# Side-chain replacements in a minibinder against a DUF721 protein

The target, a bacterial DUF721 domain-containing protein: MSSDKNINPLNQLVEQFAASRGLTELYILGEIQYYWEDLLGKAFAKQVQAIRLKDKKLYLTTQSASHRMELEIRKNEIKDLINAKIGKGIVVSEVVIR

The starting binder, 80 residues long: DDFAELIRRLKRRTKETLEDMFDTAYNAAKKSGNPEEVEEIELRAFTDLIKYQRKFTRLIRRLIRRHRRRRRRRRRRRRR

Modelled complex:
Amino acid sequence: MSSDKNINPLNQLVEQFAASRGLTELYILGEIQYYWEDLLGKAFAKQVQAIRLKDKKLYLTTQSASHRMELEIRKNEIKDLINAKIGKGIVVSEVVIR
Amino acid sequence: DDFAELIRRLKRRTKETLEDMFDTAYNAAKKSGNPEEVEEIELRAFTDLIKYQRKFTRLIRRLIRRHRRRRRRRRRRRRR
Repeated sequence: MSSDKNINPLNQLVEQFAASRGLTELYILGEIQYYWEDLLGKAFAKQVQAIRLKDKKLYLTTQSASHRMELEIRKNEIKDLINAKIGKGIVVSEVVIR
Repeated sequence: DDFAELIRRLKRRTKETLEDMFDTAYNAAKKSGNPEEVEEIELRAFTDLIKYQRKFTRLIRRLIRRHRRRRRRRRRRRRR
């Protein structure tokens, strides 16, 4: 049989620790930042920053007008990608572009 | 059996290391007395802990896969 069960608890160590300290959303933001390039591709991820997660609202910024337009078009896609990648239900309910 | 115990020891050591890394960073941040600085340090600490946990998980996966391949190769060589 597979021993993948030995790996799954490892993936939860930091999350469980953060929850015990009341820091779950800060941890989730850290995880989103860790996966940012995987989610959006290197070029796009470099121009867009995930700066805050509060009450399931993810705040993004960019200095580029073209990337801002693309973010507006892709808000729900990005939300869905994040929630699927994190794999813990809905951690982001809304993307807010600043 | 010995392999399973090795994996369990590595997990325990990793958990202890992660907790110590965070507590060290957090305690240093609290001495600064600046709440915004504390939050920035906590976020950076979680980012570092996530990186460390991911590296460790990849190592463990590699060790498990290598262990399984070696067992399969030994069984195939013995069969005729």

The binder's two helices lie against a mostly helical site. It includes the target's nonpolar L10, L13, V14, F17, L23 and L26, its tyrosines Y27, Y34 and Y35, and its charged R21 and E31. None of these binders has been made or assayed; all structures and binding outcomes are predictions.

Replacements are always in the binder, and each candidate is compared with the baseline, the best design so far.

## I50W and I64Y

Q: Binder I50 rests against target Y27, G30, E31 and Y34, and binder I64 against target I7. Is the I50W, I64Y candidate worse at binding than the baseline?

A: Yes, it is predicted to be worse and is dropped. No reliable complex emerges. The larger rings may not fit, but neither can be blamed individually.

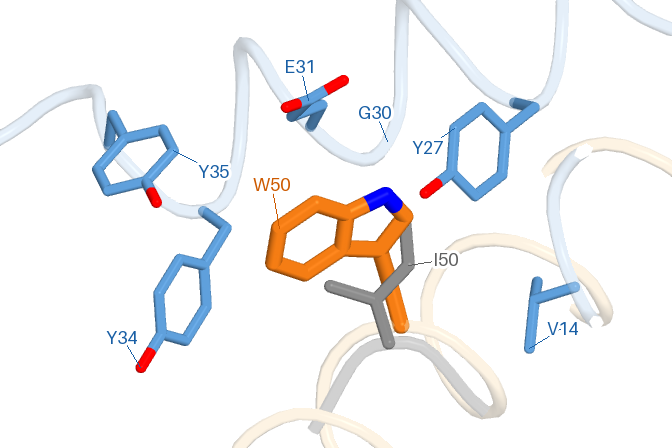
I50W near target Y27, G30, E31 and Y34, with the old side chain gray, the new one orange and target residues blue. The close-ups each come from a single predicted structure, whose polar contacts are dashed; the text follows the consensus of the predictions, so the two can differ.

## F46M

Q: Binder F46 touches target V14, A18, L23, L26 and Y27. Does the F46M candidate retain less affinity than the baseline?

A: No, it is predicted to hold far more and becomes the baseline. Methionine touches only target L26 and Y27. Binder F22 gains target L26 and binder L49 gains target F17, while binder K15 loses target L13. A slimmer, flexible chain may let its neighbors settle closer.

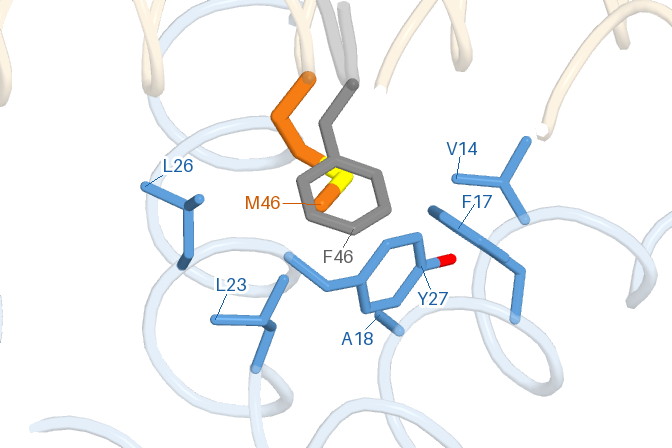
F46M among target V14, A18, L23, L26 and Y27.

## Q53K

Q: Binder Q53 hydrogen-bonds to the target backbone at N11, L13 and V14. Is binding lower or higher after Q53K?

A: Far lower in the prediction, with no dependable binding arrangement, so glutamine stays. Its amide both donates and accepts hydrogen bonds, whereas lysine only donates and would probably bury a charge.

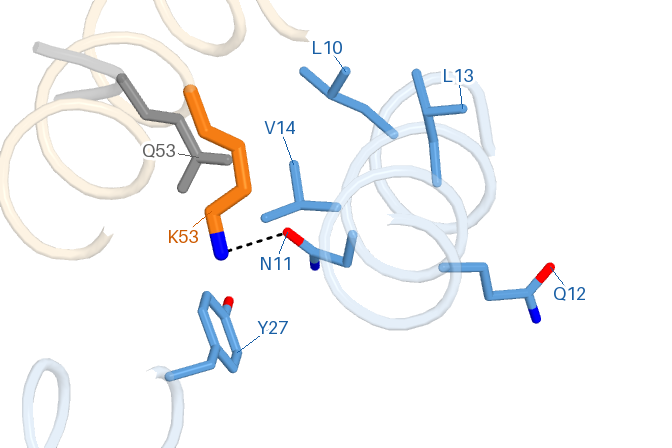
Q53K beside target N11, L13 and V14.

## R54H

Q: Binder R54 forms a salt bridge with target E31, leans on Y34 and hydrogen-bonds to Y35. Is the R54H candidate worse at binding?

A: Yes, it is computed to be worse, and arginine stays. Histidine keeps only target Y34, probably being too short and too weakly charged for the polar links. Binder M46 gains target L23, while binder F22 loses target L26.

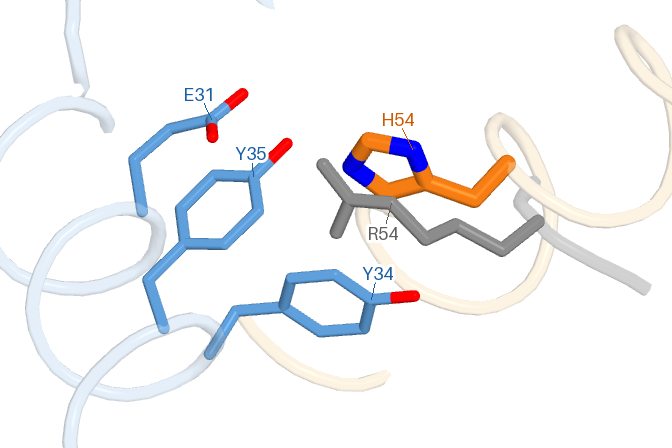
R54H beside target E31, Y34 and Y35.

## Y26W and R54H

Q: Binder Y26 has no persistent target contact, while binder R54 engages target E31, Y34 and Y35. Does the Y26W, R54H candidate retain less affinity?

A: Yes, it is predicted to retain less and is set aside. The tryptophan reaches target L23, and binder R58 hydrogen-bonds to target Y34. These gains apparently cannot offset losing arginine's polar links and some packing by binder F22 and L49.

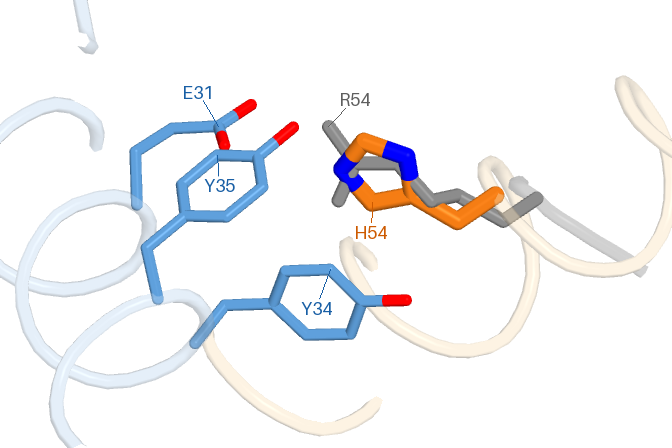
R54H in this candidate, with target E31, Y34 and Y35.

## E39T

Q: Binder E39 forms a salt bridge with target R52. Is binding lower or higher after E39T?

A: Lower, as modelled, so the baseline stands. Threonine is short and uncharged and makes no lasting target contact. The lost bridge may contribute.

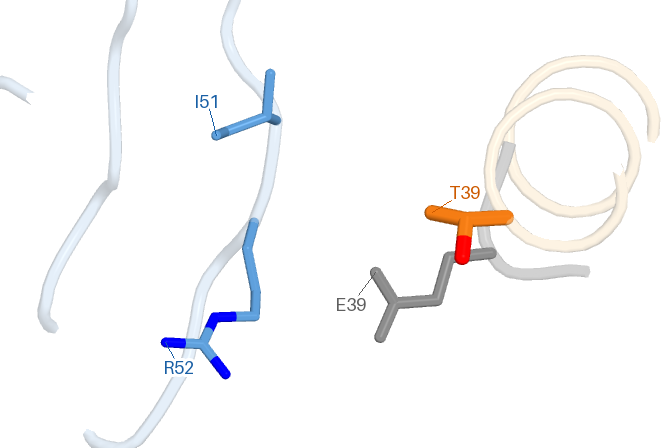
E39T near target I51 and R52.

## F22W and E39A

Q: Binder F22 lies against target F17, L23 and L26, and binder E39 pairs with target R52. Is the F22W, E39A candidate worse at binding?

A: No, it is predicted to be better, and both replacements enter the baseline. Tryptophan keeps the same partners, while alanine gives up the bridge. Binder M46 gains target L23, and binder L43 loses target Q33. The broader ring may cover the nonpolar patch well enough to outweigh the lost bridge, though neither replacement is tested alone.

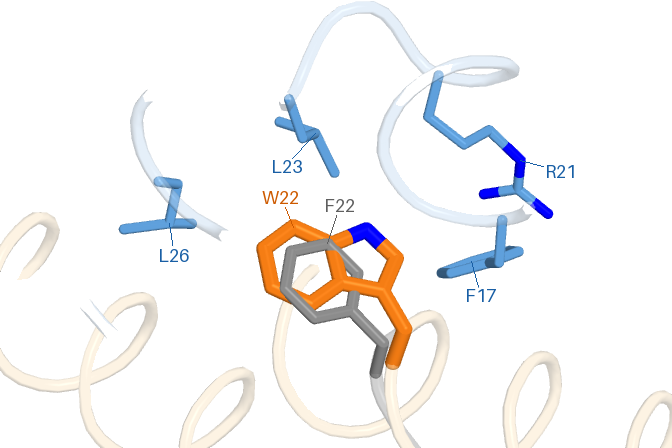
F22W against target F17, R21, L23 and L26.

## M46F

Q: Binder M46 now touches target L23, L26 and Y27. Does the M46F candidate retain less affinity?

A: Yes, far less by prediction, so methionine stays. Phenylalanine adds target V14, F17 and A18, and binder L43 regains target Q33. Wider contact need not mean better fit: the rigid ring may crowd the interface.

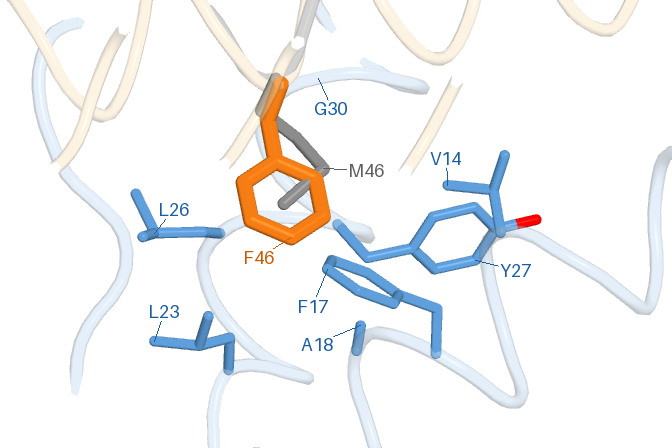
M46F among target V14, F17, A18, L23, L26 and Y27.

## R77P

Q: Binder R77, near the end of the second helix, has no regular target partner. Is binding lower or higher after R77P?

A: Neither; predicted binding is essentially the same, and the baseline is kept. Proline finds no partner either, and any helix disruption is probably too remote to matter.

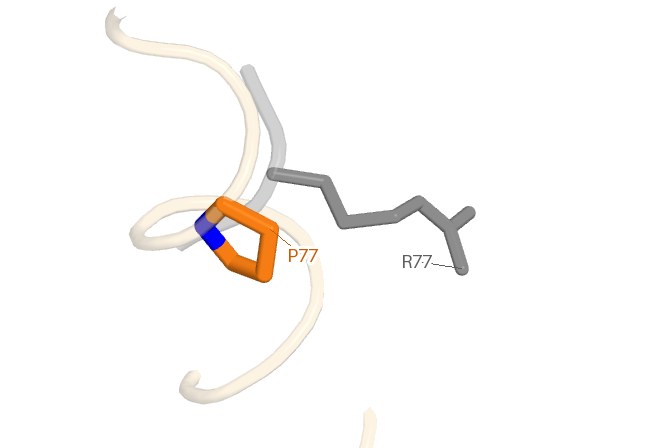
R77P, with no target residue close enough to draw.

## I50A and I60V

Q: Binder I50 sits on target Y27, G30, E31 and Y34, and binder I60 on target L10. Is the I50A, I60V candidate worse at binding?

A: Yes, it is predicted to be far worse and is dropped. Valine still reaches target L10, but alanine keeps only target E31, and binder R54 loses its salt bridge. A gap over the target's glycine is a plausible cause, although the two replacements are not separated.

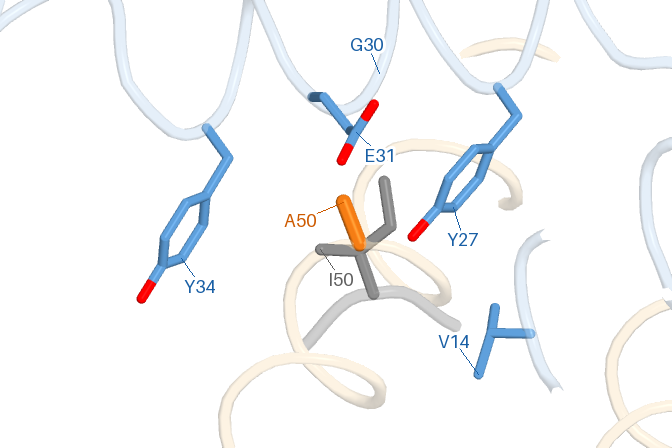
I50A facing target Y27, G30, E31 and Y34.

## M46D

Q: Binder M46 nestles against target L23, L26 and Y27. Does the M46D candidate retain less affinity?

A: Yes, computed affinity is far lower, and the baseline stands. The binder cannot be placed with confidence. Burying aspartate's charge among nonpolar side chains is likely costly.

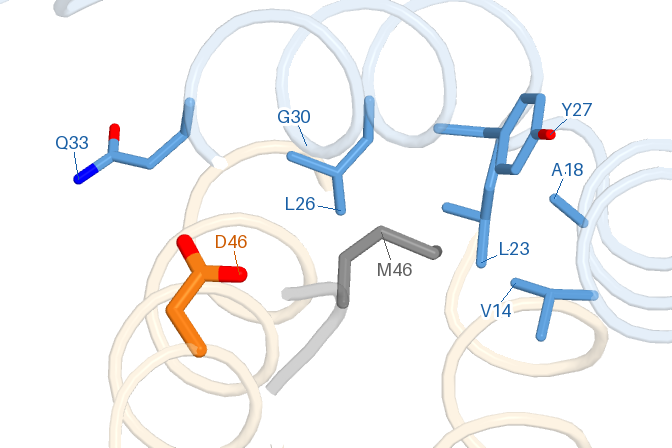
M46D laid onto the baseline's pose, near target L23, L26 and Y27.

## W22L and M46F

Q: Binder W22 covers target F17, L23 and L26, while binder M46 meets target L23, L26 and Y27. Is binding lower or higher after W22L with M46F?

A: Far lower in the prediction, so neither is kept. No trustworthy complex emerges. M46F alone already carries a large penalty, and shrinking binder residue 22 does not rescue it.

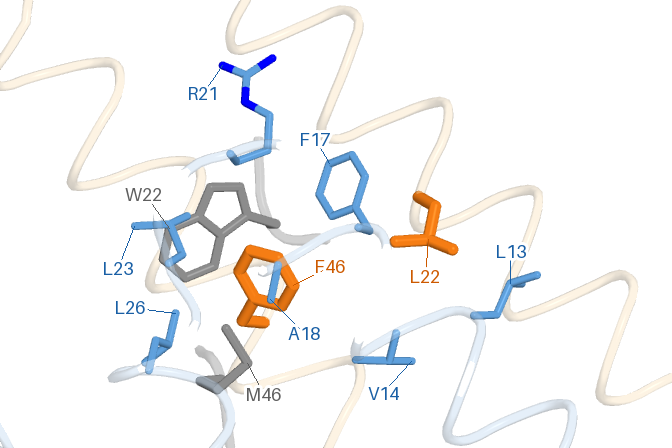
M46F and W22L near target F17, A18, L23 and L26.

## T14A and K15Q

Q: Binder T14 and K15 both touch target L13. Is the T14A, K15Q candidate worse at binding than the baseline?

A: No, they are predicted to be comparable, and the baseline stays. Alanine only grazes target L13, while glutamine maintains the contact. Neither the hydroxyl nor the charge seems essential beside this leucine.

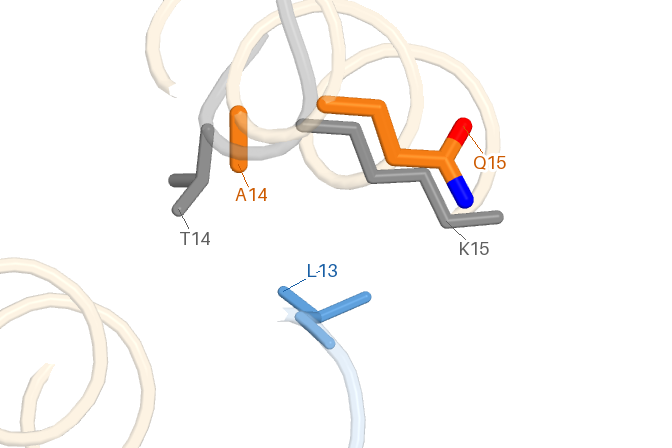
K15Q and T14A beside target L13.

## Y26W

Q: Binder Y26 still lacks a stable target contact. Does the Y26W candidate retain less affinity?

A: No, it is expected to retain about the same and is not adopted. On this baseline tryptophan also makes no sustained contact, so its larger surface apparently goes unused.

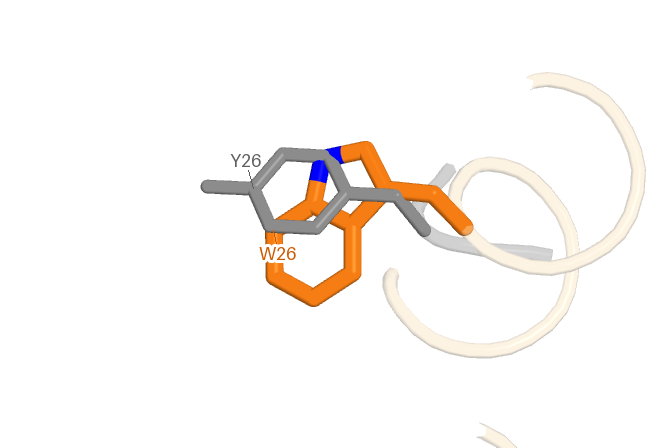
Y26W, with no target residue near enough to show.

## E19Y and M46L

Q: Binder E19 touches target F17, and binder M46 touches target L23, L26 and Y27. Is binding lower or higher after E19Y with M46L?

A: Far lower, as modelled, and both are dropped. The binder shifts: tyrosine meets target L13 and F17, leucine trades target Y27 for A18, and binder W22 loses target L23 and L26. Branched leucine may fit less well than methionine, but the bulky tyrosine could also drive the shift.

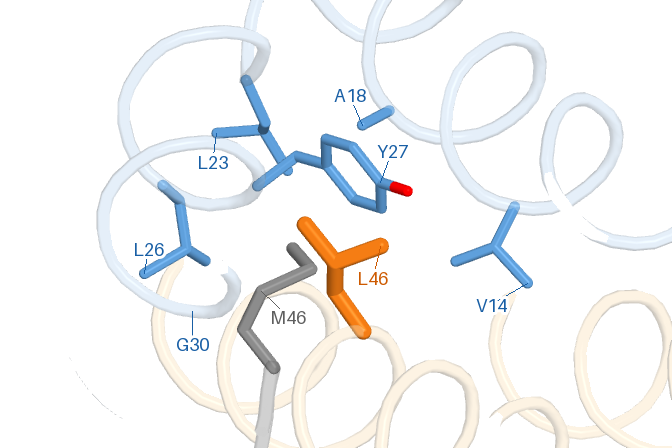
M46L among target A18, L23, L26 and Y27.

## M46R and Q53L

Q: Binder M46 lies on target L23, L26 and Y27, and binder Q53 bonds to the target backbone at N11, L13 and V14. Is the M46R, Q53L candidate worse at binding?

A: Yes, far worse by prediction, and the baseline stands. No reliable placement is found. Arginine brings charge to a nonpolar patch, and leucine's side chain cannot hydrogen-bond; either could be responsible.

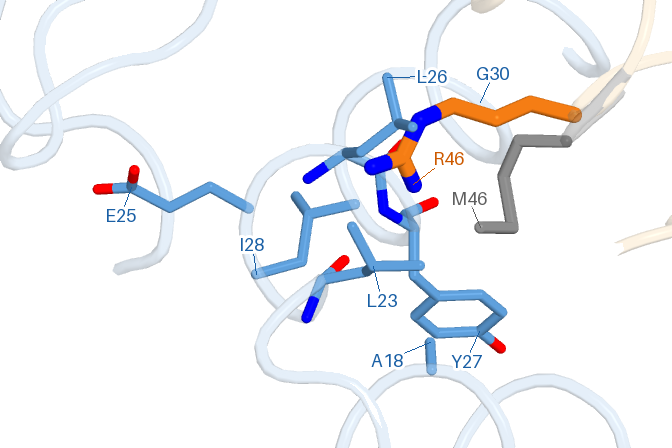
M46R laid onto the baseline's pose, near target L23, L26 and Y27.

## The resulting design

The best design carries F22W, E39A and F46M and is predicted to bind far better than the starting binder.

Its sequence: DDFAELIRRLKRRTKETLEDMWDTAYNAAKKSGNPEEVAEIELRAMTDLIKYQRKFTRLIRRLIRRHRRRRRRRRRRRRR

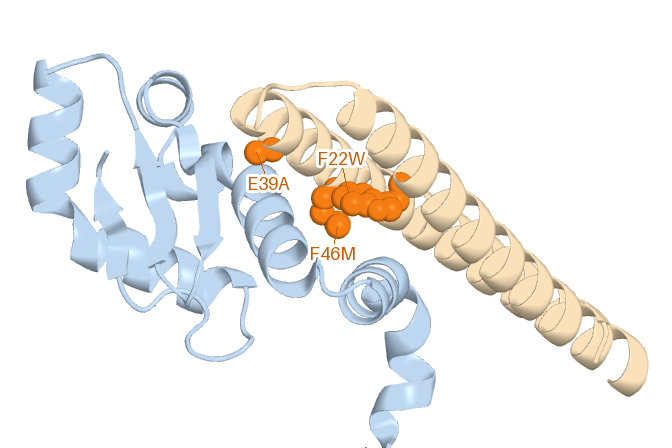
The whole final complex, with the target pale blue, the binder pale orange and side chains that differ from the start as orange spheres.

## What this target wants from a binder

The predictions favor a flexible, unbranched, nonpolar side chain at binder position 46, where methionine meets target L23, L26 and Y27. Beside it, they favor a large aromatic at binder position 22, although tryptophan's gain is seen only together with E39A.

They also favor glutamine at binder position 53 to bond with the target backbone, and arginine at 54 to reach target E31 and Y35. A medium-sized nonpolar residue, isoleucine, appears to suit binder position 50 over target G30, though that evidence comes from paired replacements. Binder positions 14, 15, 26 and 77 tolerate the changes tried.

The predictions argue against phenylalanine or charge at binder position 46, against losing the polar links at 53 and 54, and, less certainly, against large changes of size at 50.